# An antibody Fv against a tyrosine-rich bacterial surface

## The face under the binder

The binder covers a face of the target built mostly from loops and crowded with tyrosines. Acidic side chains sit among those aromatic rings, so the face offers flat rings to lean on, backbone groups to hydrogen-bond, and negative charge to answer. The target is a DUF4178 domain-containing protein from Bacteria, and the binder is an antibody Fv, a heavy-chain and a light-chain variable domain. Every structure and every binding outcome below is a computed prediction, not a measurement. Residues are numbered sequentially along each chain shown.

Target sequence: MTLRVEDEWNGWDGDTIVKLTDGTIWRQVEYRYEYRYAYRPRVAITGGAMLVEGMSRPVRVERVTGAREANVDGEWTGWSGDTVVRLTDGSVWRQAEYLYEYSYSFRPEVLVDGDRMLVEGMSQPVGVRRIA

Starting design: VH: DVQLQESGPSLVKPSQTLSLTCSVTGDSITKQDWSWIRKFPGNRLEYMGYVKTDGSTYYNPSLKSRISITRDTSKNQYYLDLNSVTTEDTATYYCANLAGEYWGQGTLVTVSA VL: DIVLTQSPATLSVTPGNSVSLSCRASQSVRKNLHWYQQKSHESPRLLIKYISKRESGIPSRFSGSGSGTDFTLSINSVETEDFGMYFCQQTRTESWTFGGGTKLEIK

Backbone model:
């Protein structure tokens, strides 16, 4: 059985969070940038480093545990610098880190890892604070 | 198809207020954030500020005592007012959506006695 | 404000050759670094956002790379329509800034 990135792979961006076909979630912990697009590339994890098929070398990662998985409850128009977002699990979050990134989607998938939120289709995770 | 066009005077005297209009077609200005950028004669670009969908504004601190960005949603236009201009405000002024996807053609404004 | 220093100020190249344009930030900007092209008598055109994502309609010969303070725009096999000014921009803080630009010109 071959372990793969679950969906699209766009390379290492310094903050990459990736879900694998076995359901595990990993975050990049090494400052490394290497752009490469692939769909469901093969993955090997050895000694705390992940090698993704087509990439030049392994990059250090950590397993993400206890993450909240949900969807935005409605329309998503991106990060405005002060965005408030309700998730489908009833939680409400406020943007706590400056980023402006416009995007439109309906009920995009969301991963919350501690105080950082990754919204499907956005360029990077953004700092957030739970307010309800 | 979103299009932007700047309009206003090409010559302004020192100490006066520079006032420009950006006319937006192809979508409602209430659905995006809209900005003003200027390019000085030496090819230096300066981000001036923007108005958000909720009507709130952000201004470049170097300009904040002199700048006002407003909009008229009924005309689908937004505006730049820059008070107390000097010759150092001579530049080509652009309107754009905040994400930088759509730009007007630019308008040269000269500040001269 | 975060200062973006672009180098070289002018880069002369024969069409068909490849070039790299440098942008260095005075402090970390994470991924919030973007590239614009401006040809003579035209408005700026967004090329690349968030270090490496090409905007729709931008040819694949344009690519971006970098780290938190050092960034590169690469153009493989420069074409005649590529000549003009190139600016980097940071959006890490609310006080958005542009670099001073690199002029790409025919050798």
């Amino acid at each position: 059985m071959t372990l793969r990135v679950e969906d699209e792979w766009n390379g290492w961006d310094g903050d990459t969070i990736v879900k694998l076909t076995d359901g595990t979630i990993w975050r990049q912990v090494e400052y490394r940038y290497e752009y490469r697009y692939a769909y469901r590339p093969r993955v090997a994890i050895t000694g705390g480093a992940m090698l993704v098929e087509g990439m030049s070398r392994p990059v250090r990662v950590e397993r993400v545990t206890g993450a909240r998985e949900a969807n935005v409850d409605g329309e998503w128009t991106g990060w405005s610098g002060d965005t408030v977002v309700r998730l489908t699990d009833g939680s409400v979050w406020r943007q706590a880190e400056y980023l402006y990134e416009y995007s439109y989607s309906f009920r995009p998938e969301v991963l919350v890892d501690g105080d950082r939120m990754l919204v499907e289709g956005m360029s990077q995770p953004v700092g957030v604070r739970r307010i309800a | 198809d979103v299009q932007l066009q700047e309009s206003g005077p090409s010559l302004v005297k020192p100490s006066q207020t520079l006032s420009l209009t950006c006319s937006v077609t192809g979508d409602s200005i209430t659905k995006q954030d809209w900005s003003w950028i200027r390019k000085f004669p030496g090819n230096r670009l300066e981000y001036m500020g923007y108005v958000k969908t909720d009507g709130s504004t952000y201004y470049n601190p170097s300009l904040k005592s002199r700048i006002s960005i407003t909009r008229d949603t009924s005309k689908n236009q937004y505006y730049l007012d820059l008070n107390s201009v000097t010759t150092e405000d001579t530049a080509t002024y652009y309107c754009a959506n905040l994400a930088g996807e759509y730009w007007g053609q630019g308008t040269l404004v000269t500040v001269s006695a | 404000d975060i200062v973006l220093t672009q180098s070289p100020a002018t880069l002369s190249v024969t069409p068909g050759n490849s070039v790299s344009l440098s942008c260095r930030a005075s402090q970390s900007v994470r991924k919030n670094l973007h590239w614009y092209q401006q040809k003579s008598h035209e408005s700026p055109r967004l090329l690349i956002k968030y270090i490496s994502k090409r905007e729709s309609g931008i040819p694949s010969r344009f690519s971006g790379s970098g780290s938190g303070t050092d960034f590169t725009l690469s153009i493989n096999s420069v074409e005649t329509e590529d000549f003009g000014m190139y600016f980097c921009q940071q959006t890490r803080t609310e006080s958005w800034t542009f670099g001073g630009g690199t002029k790409l010109e025919i050798k």

In the starting design, the heavy chain works mainly around target Y100: heavy-chain D33 hydrogen-bonds to it and lies against it, and heavy-chain L98 also rests on it. Heavy-chain K52 forms a salt bridge with target D82. The light chain covers more ground. Its R30 pairs with target D15 and E97, K31 with D13, and R92 with E97, while S52 meets Y33 and Y35, and W96 meets Y98 and Y100. This is the first baseline.

## CDR-L2 and CDR-L3

The first design carries light-chain I51V/T91N/E94K. It is predicted to boost binding, and all three edits go into the baseline. Before the change, I51 sits against target Y33, T91 lies near Y98 with little contact, and E94 rests on Y98. Afterwards V51 sits against Y35, N91 hydrogen-bonds to the backbone of Y100, and K94 still rests on Y98. The binder also shifts its pose, and unedited light-chain K53 gains a salt bridge with target E8. Trading a negative side chain for a positive one probably suits a face this acidic, but no single edit can be credited.

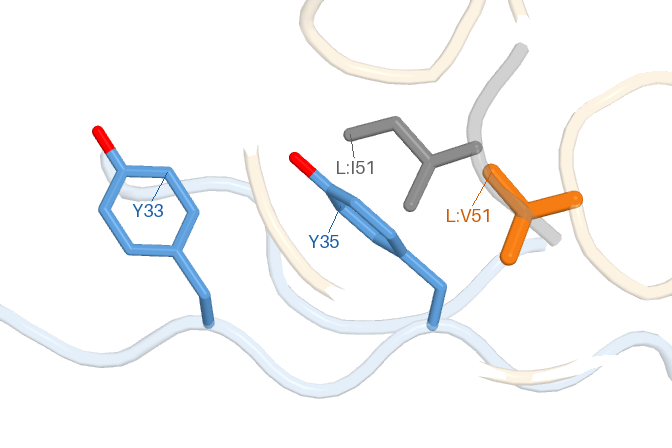
Close-up of light-chain I51V with target Y33 and Y35; the old side chain is gray, the new one orange and the target's residues blue. In every panel, a dashed line is a polar contact in that particular model; the description keeps to bonds found in a majority of the models.

## CDR-L1 and the acidic residues

Next comes light-chain R30K alone. Predicted binding is about the same, so the baseline keeps R30. In the current pose, R30 forms a salt bridge with target E97 and a hydrogen bond to Q124. K30 gives up the Q124 bond but bridges both D15 and E97. Both side chains are positively charged, which likely explains why one stands in for the other.

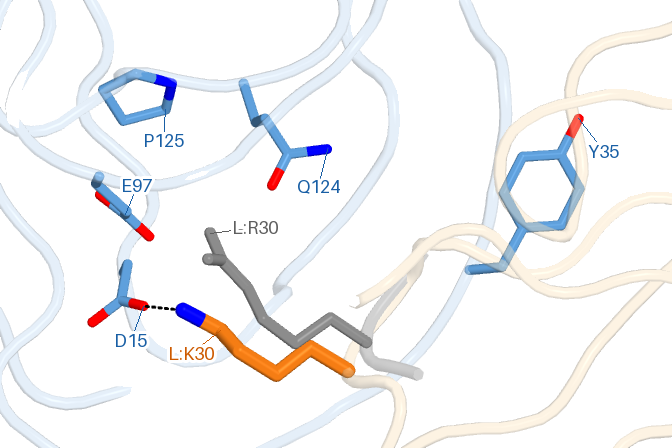
Close-up of light-chain R30K with target D15, Y35, E97, Q124 and P125.

Heavy-chain Q32L is then paired with light-chain K31S. The pair is predicted to boost binding and is carried forward. Heavy-chain position 32 rests on target Y102 with either residue. At light-chain position 31, lysine touches N10, D13 and Y35 and bridges D13; serine loses that bridge, stays against Y35 and hydrogen-bonds to Q124. Light-chain R92 also regains a salt bridge with E97. The contacts don't settle why the exchange pays, though they suggest that the D13 bridge from position 31 is dispensable.

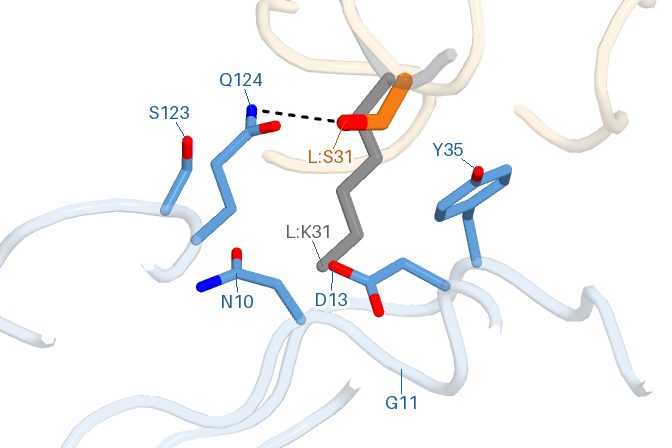
Close-up of light-chain K31S with target N10, G11, D13, Y35, S123 and Q124.

## CDR-H1, CDR-H3 and the middle of CDR-L2

The next design combines heavy-chain D33L/A99D with light-chain S52I. It is predicted to diminish binding severely, and the baseline stands. No reliable bound arrangement is predicted, so there are no new contacts to compare. In the baseline, heavy-chain D33 hydrogen-bonds to target Y100, heavy-chain A99 only grazes Y100 and Y102, and light-chain S52 lies on R36 and hydrogen-bonds to the backbone of R36 and Y37. Leucine and isoleucine have no polar side-chain group to replace those bonds, a plausible reason for the loss, though the share of each edit is unknown.

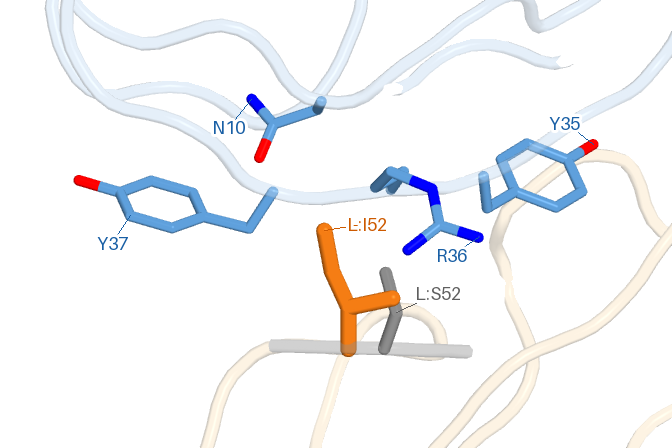
Close-up of light-chain S52I with target N10, Y35, R36 and Y37.

## CDR-H2 and the light-chain centre

Heavy-chain K52F joins light-chain N32S/Y50S in the following design. Together they are predicted to boost binding, and all three enter the baseline. On paper much is given up. Heavy-chain K52 had bridged target D82 and bonded to the backbone of S80, whereas F52 makes only light contact with S80 and Y100. Light-chain N32 loses its hydrogen bond to Q124, and light-chain Y50 loses one to the backbone of Y100 along with firm contact on E101 and S123. The one listed gain is a backbone-to-backbone hydrogen bond between light-chain G66 and target Y35. These contacts don't explain the improvement, and the edits can't be separated.

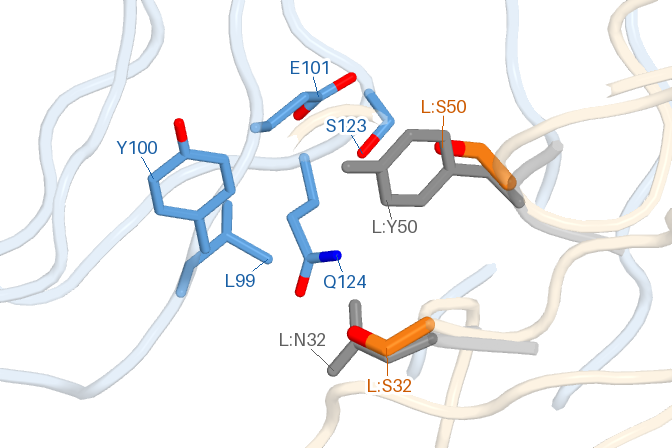
Close-up of light-chain Y50S and N32S with target L99, Y100, E101, S123 and Q124.

## The CDR-L1 contact with Y35 and Q124

Light-chain S31L is tested by itself. It is predicted to boost binding, and L31 joins the baseline. Serine rests on target Y35 and hydrogen-bonds to Q124. Leucine drops that bond but lies against N10, Y35, S123 and Q124. Its larger nonpolar side chain probably gains more from this broader contact than the lost bond was worth. Since nothing else changes, the credit belongs to this edit.

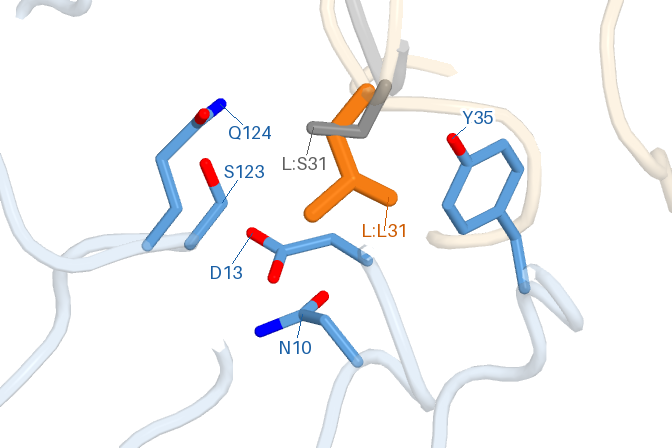
Close-up of light-chain S31L with target N10, D13, Y35, S123 and Q124.

## CDR-L2 and its neighbors

Light-chain V51I/S52W/N91I comes next. The combination is predicted to diminish binding severely, and it is set aside. The baseline has V51 on target Y35, S52 on R36 with a hydrogen bond to the backbone of Y37, and N91 hydrogen-bonded to the backbone of Y100. The edited version yields no dependable pose. Isoleucine at position 91 can't make the side-chain hydrogen bond that asparagine makes, which may contribute, but the three edits are confounded.

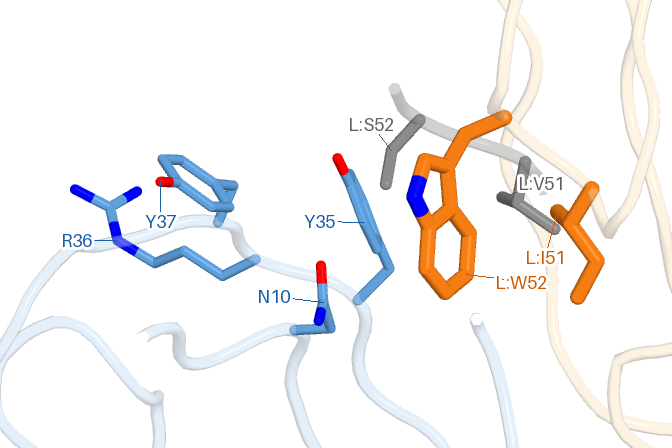
Close-up of light-chain S52W and V51I with target N10, Y35, R36 and Y37.

Light-chain R30N/S52D/N91W follows. This design, too, is predicted to diminish binding by a wide margin, leaving the baseline as it was. R30 now bridges target D13, D15 and E97, despite lying close to the like-charged R116. S52 and N91 hold the backbone bonds just described. Again the model finds no trustworthy placement. Neutral asparagine can't form the salt bridges of arginine, one likely cost among three simultaneous changes.

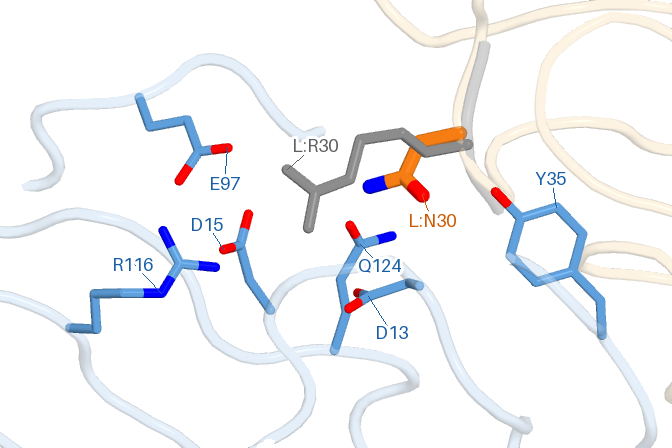
Close-up of light-chain R30N, laid onto the earlier design's pose, with target D13, D15, Y35, E97, R116 and Q124.

Light-chain S28I/V51M/T93L is a more nonpolar set. It is predicted to diminish binding, though less drastically, and the baseline remains. Here a pose survives. I28 now rests on target Y33, which S28 hardly met; M51 stays on Y35 as V51 did; and position 93 has only slight contact with Y98 before and after. Light-chain R30 gains a hydrogen bond to Q124 and S50 gains one to E101, while S52 loses its contact with R36. That lost contact is the only visible debit, and it doesn't clearly account for the result.

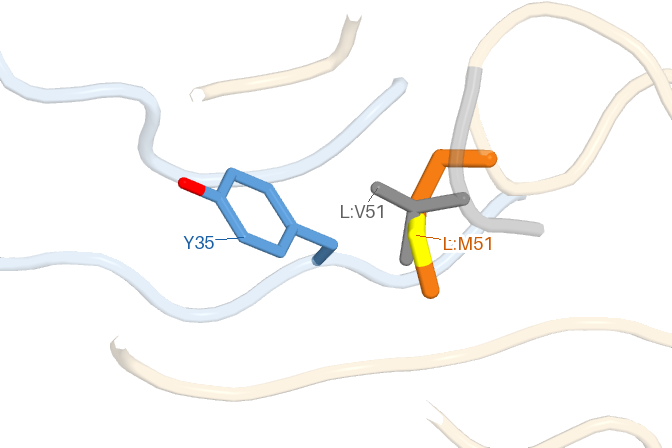
Close-up of light-chain V51M with target Y35.

## CDR-H1 and the light-chain arginines

The next design pairs heavy-chain D33Y with light-chain S28R/R92S. It is predicted to diminish binding severely, and none of it is kept. Heavy-chain Y33 lies against target S80 and Y100 but loses the hydrogen bond D33 made to Y100. Light-chain R28 gains a hydrogen bond to Y33. In exchange, light-chain S92 loses the bond R92 made to the backbone of Y98, and light-chain R30 drops its bridge to D15 while gaining a bond to Q124. Serine is much shorter than arginine and uncharged, so position 92 may matter here, but the edits aren't isolated.

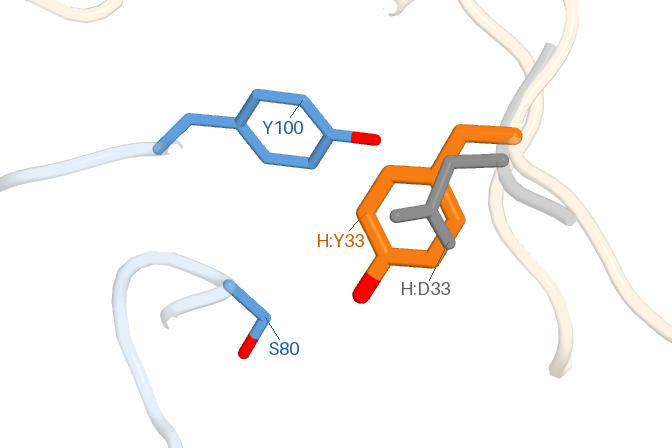
Close-up of heavy-chain D33Y with target S80 and Y100.

## Charge and bulk in CDR-L1

Light-chain R30Q/L31F changes two adjacent residues. The pair is predicted to diminish binding severely, and the baseline is retained. R30 had bridged target D13, D15 and E97, and L31 had covered N10, Y35, S123 and Q124; no convincing pose replaces them. Glutamine carries no charge to answer the acids, but this design alone can't say how much phenylalanine adds.

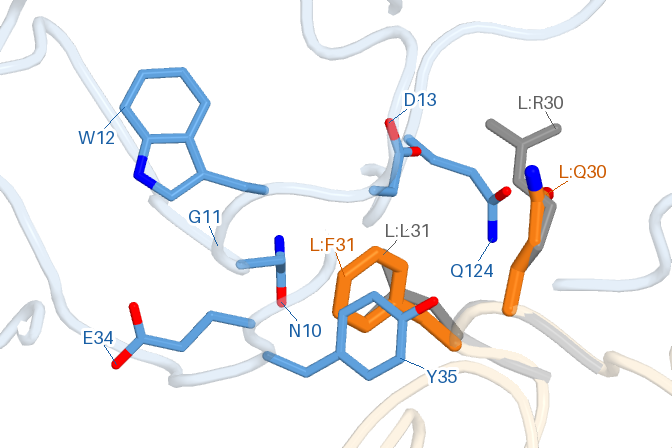
Close-up of light-chain L31F and R30Q, laid onto the earlier design's pose, with target N10, G11, W12, D13, E34, Y35 and Q124.

Light-chain R30Q then appears alone. It is predicted to diminish binding, by less than the pair did, and R30 stays. Q30 has only faint contact with target Y35 and Q124, and all three salt bridges are gone. Losing the positive charge is the likely reason. The comparison with the preceding design hints that L31F adds a further cost, at least beside Q30.

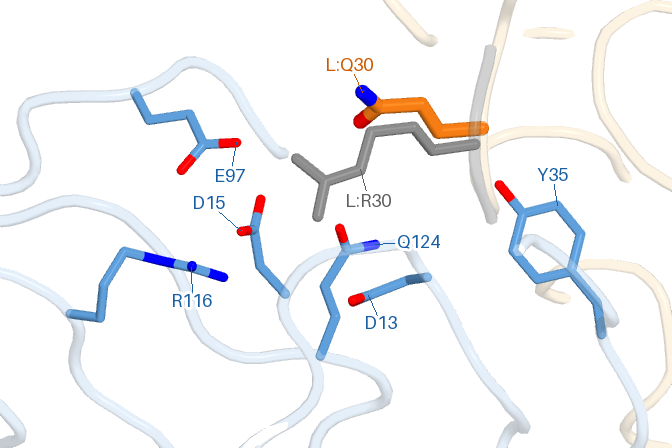
Close-up of light-chain R30Q with target D13, D15, Y35, E97, R116 and Q124.

## CDR-H3 beside CDR-L1

Heavy-chain A99G is combined with light-chain L31D/S52W. The result is predicted to diminish binding severely, so the baseline is unchanged. Heavy-chain A99 makes only marginal contact with target Y100 and Y102, while light-chain L31 and S52 make the fuller contacts already described. No credible pose emerges. A charged aspartate is a poor substitute for leucine's nonpolar contact, which may be part of the problem.

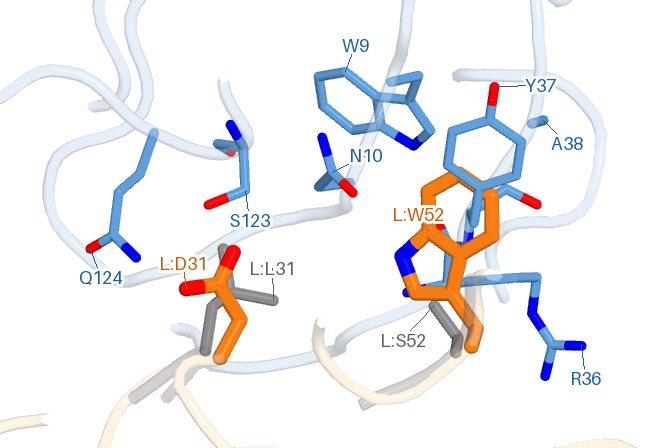
Close-up of light-chain L31D and S52W, laid onto the earlier design's pose, with target W9, N10, R36, Y37, A38, S123 and Q124.

Heavy-chain L98Y with light-chain L31Q/S32I is next. Binding is again predicted to diminish severely, and the edits are dropped. Heavy-chain L98 rests on target Y100, and light-chain S32 only skims L99. With no reliable pose, the contacts can't identify the cause; polar glutamine in place of nonpolar L31 is one candidate.

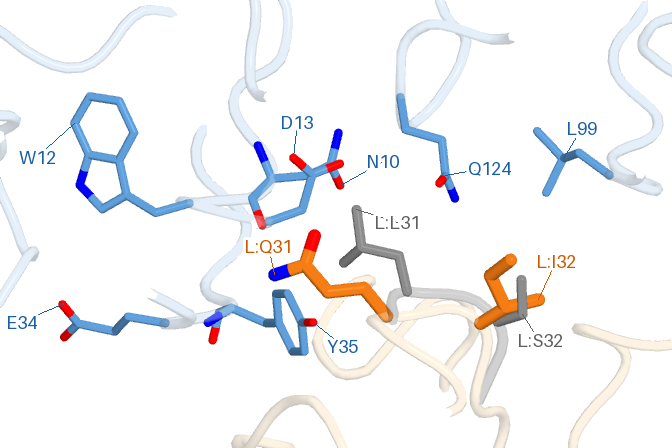
Close-up of light-chain L31Q and S32I, laid onto the earlier design's pose, with target N10, W12, D13, E34, Y35, L99 and Q124.

Heavy-chain L98W/light-chain L31I closes the series. It is predicted to diminish binding severely, and the baseline stands. Tryptophan is far bulkier than the leucine that rests on target Y100, which may disturb the fit. Isoleucine is close to leucine in size and polarity but differently branched, and its share can't be judged. No dependable pose is available to decide.

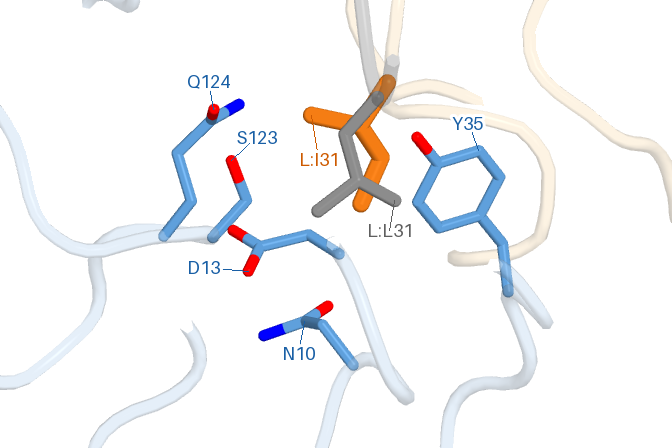
Close-up of light-chain L31I with target N10, D13, Y35, S123 and Q124.

## The whole interface

The overall best is therefore the baseline last changed by light-chain S31L. Relative to the start it carries heavy-chain Q32L/K52F and light-chain K31L/N32S/Y50S/I51V/T91N/E94K, and it is predicted to bind far better than the starting design.

Final design: VH: DVQLQESGPSLVKPSQTLSLTCSVTGDSITKLDWSWIRKFPGNRLEYMGYVFTDGSTYYNPSLKSRISITRDTSKNQYYLDLNSVTTEDTATYYCANLAGEYWGQGTLVTVSA VL: DIVLTQSPATLSVTPGNSVSLSCRASQSVRLSLHWYQQKSHESPRLLIKSVSKRESGIPSRFSGSGSGTDFTLSINSVETEDFGMYFCQQNRTKSWTFGGGTKLEIK

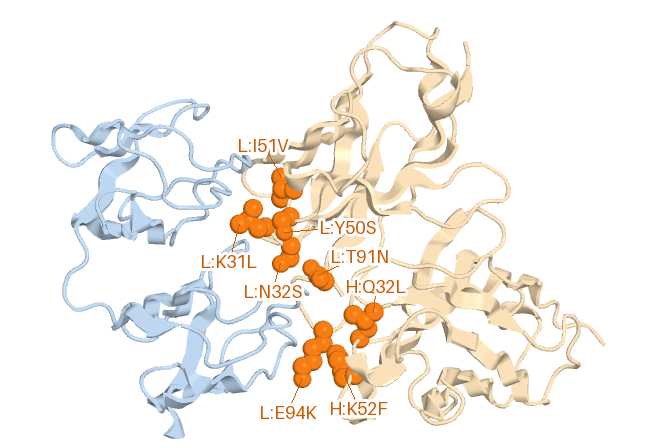
The whole final complex, with the target pale blue, the binder pale orange and the side chains that differ from the start shown as orange spheres.

## What this target wants from a binder

The predictions favor a positive side chain at light-chain position 30, facing target D13, D15 and E97. Arginine and lysine come out alike there, and neutral glutamine alone costs binding. Next to it, at position 31, they favor leucine over serine. Phenylalanine, aspartate, glutamine and isoleucine all appear in designs that fail badly, but always beside other edits, so the warning against them is provisional.

At light-chain position 52, small, polar serine suits target R36 and the backbone of Y37. Isoleucine, tryptophan and aspartate occur only in failing combinations. Asparagine at light-chain position 91, bonded to the backbone of Y100, and arginine at 92, bonded to the backbone of Y98, also look worth keeping, with the same caution. Valine at 51 and lysine at 94 belong to an improved set, without individual proof.

On the heavy chain, the predictions favor keeping D33 and L98 against target Y100; every replacement tried there sits in a failing group. L32 on Y102 and F52 near Y100 arrive with improvements but aren't isolated.

The broad advice is to answer the acids with positive charge, give the tyrosines well-fitted nonpolar contact, and keep the polar side chains that reach the target's backbone. Adding bulk or removing charge at these positions is what the predictions most often disfavor.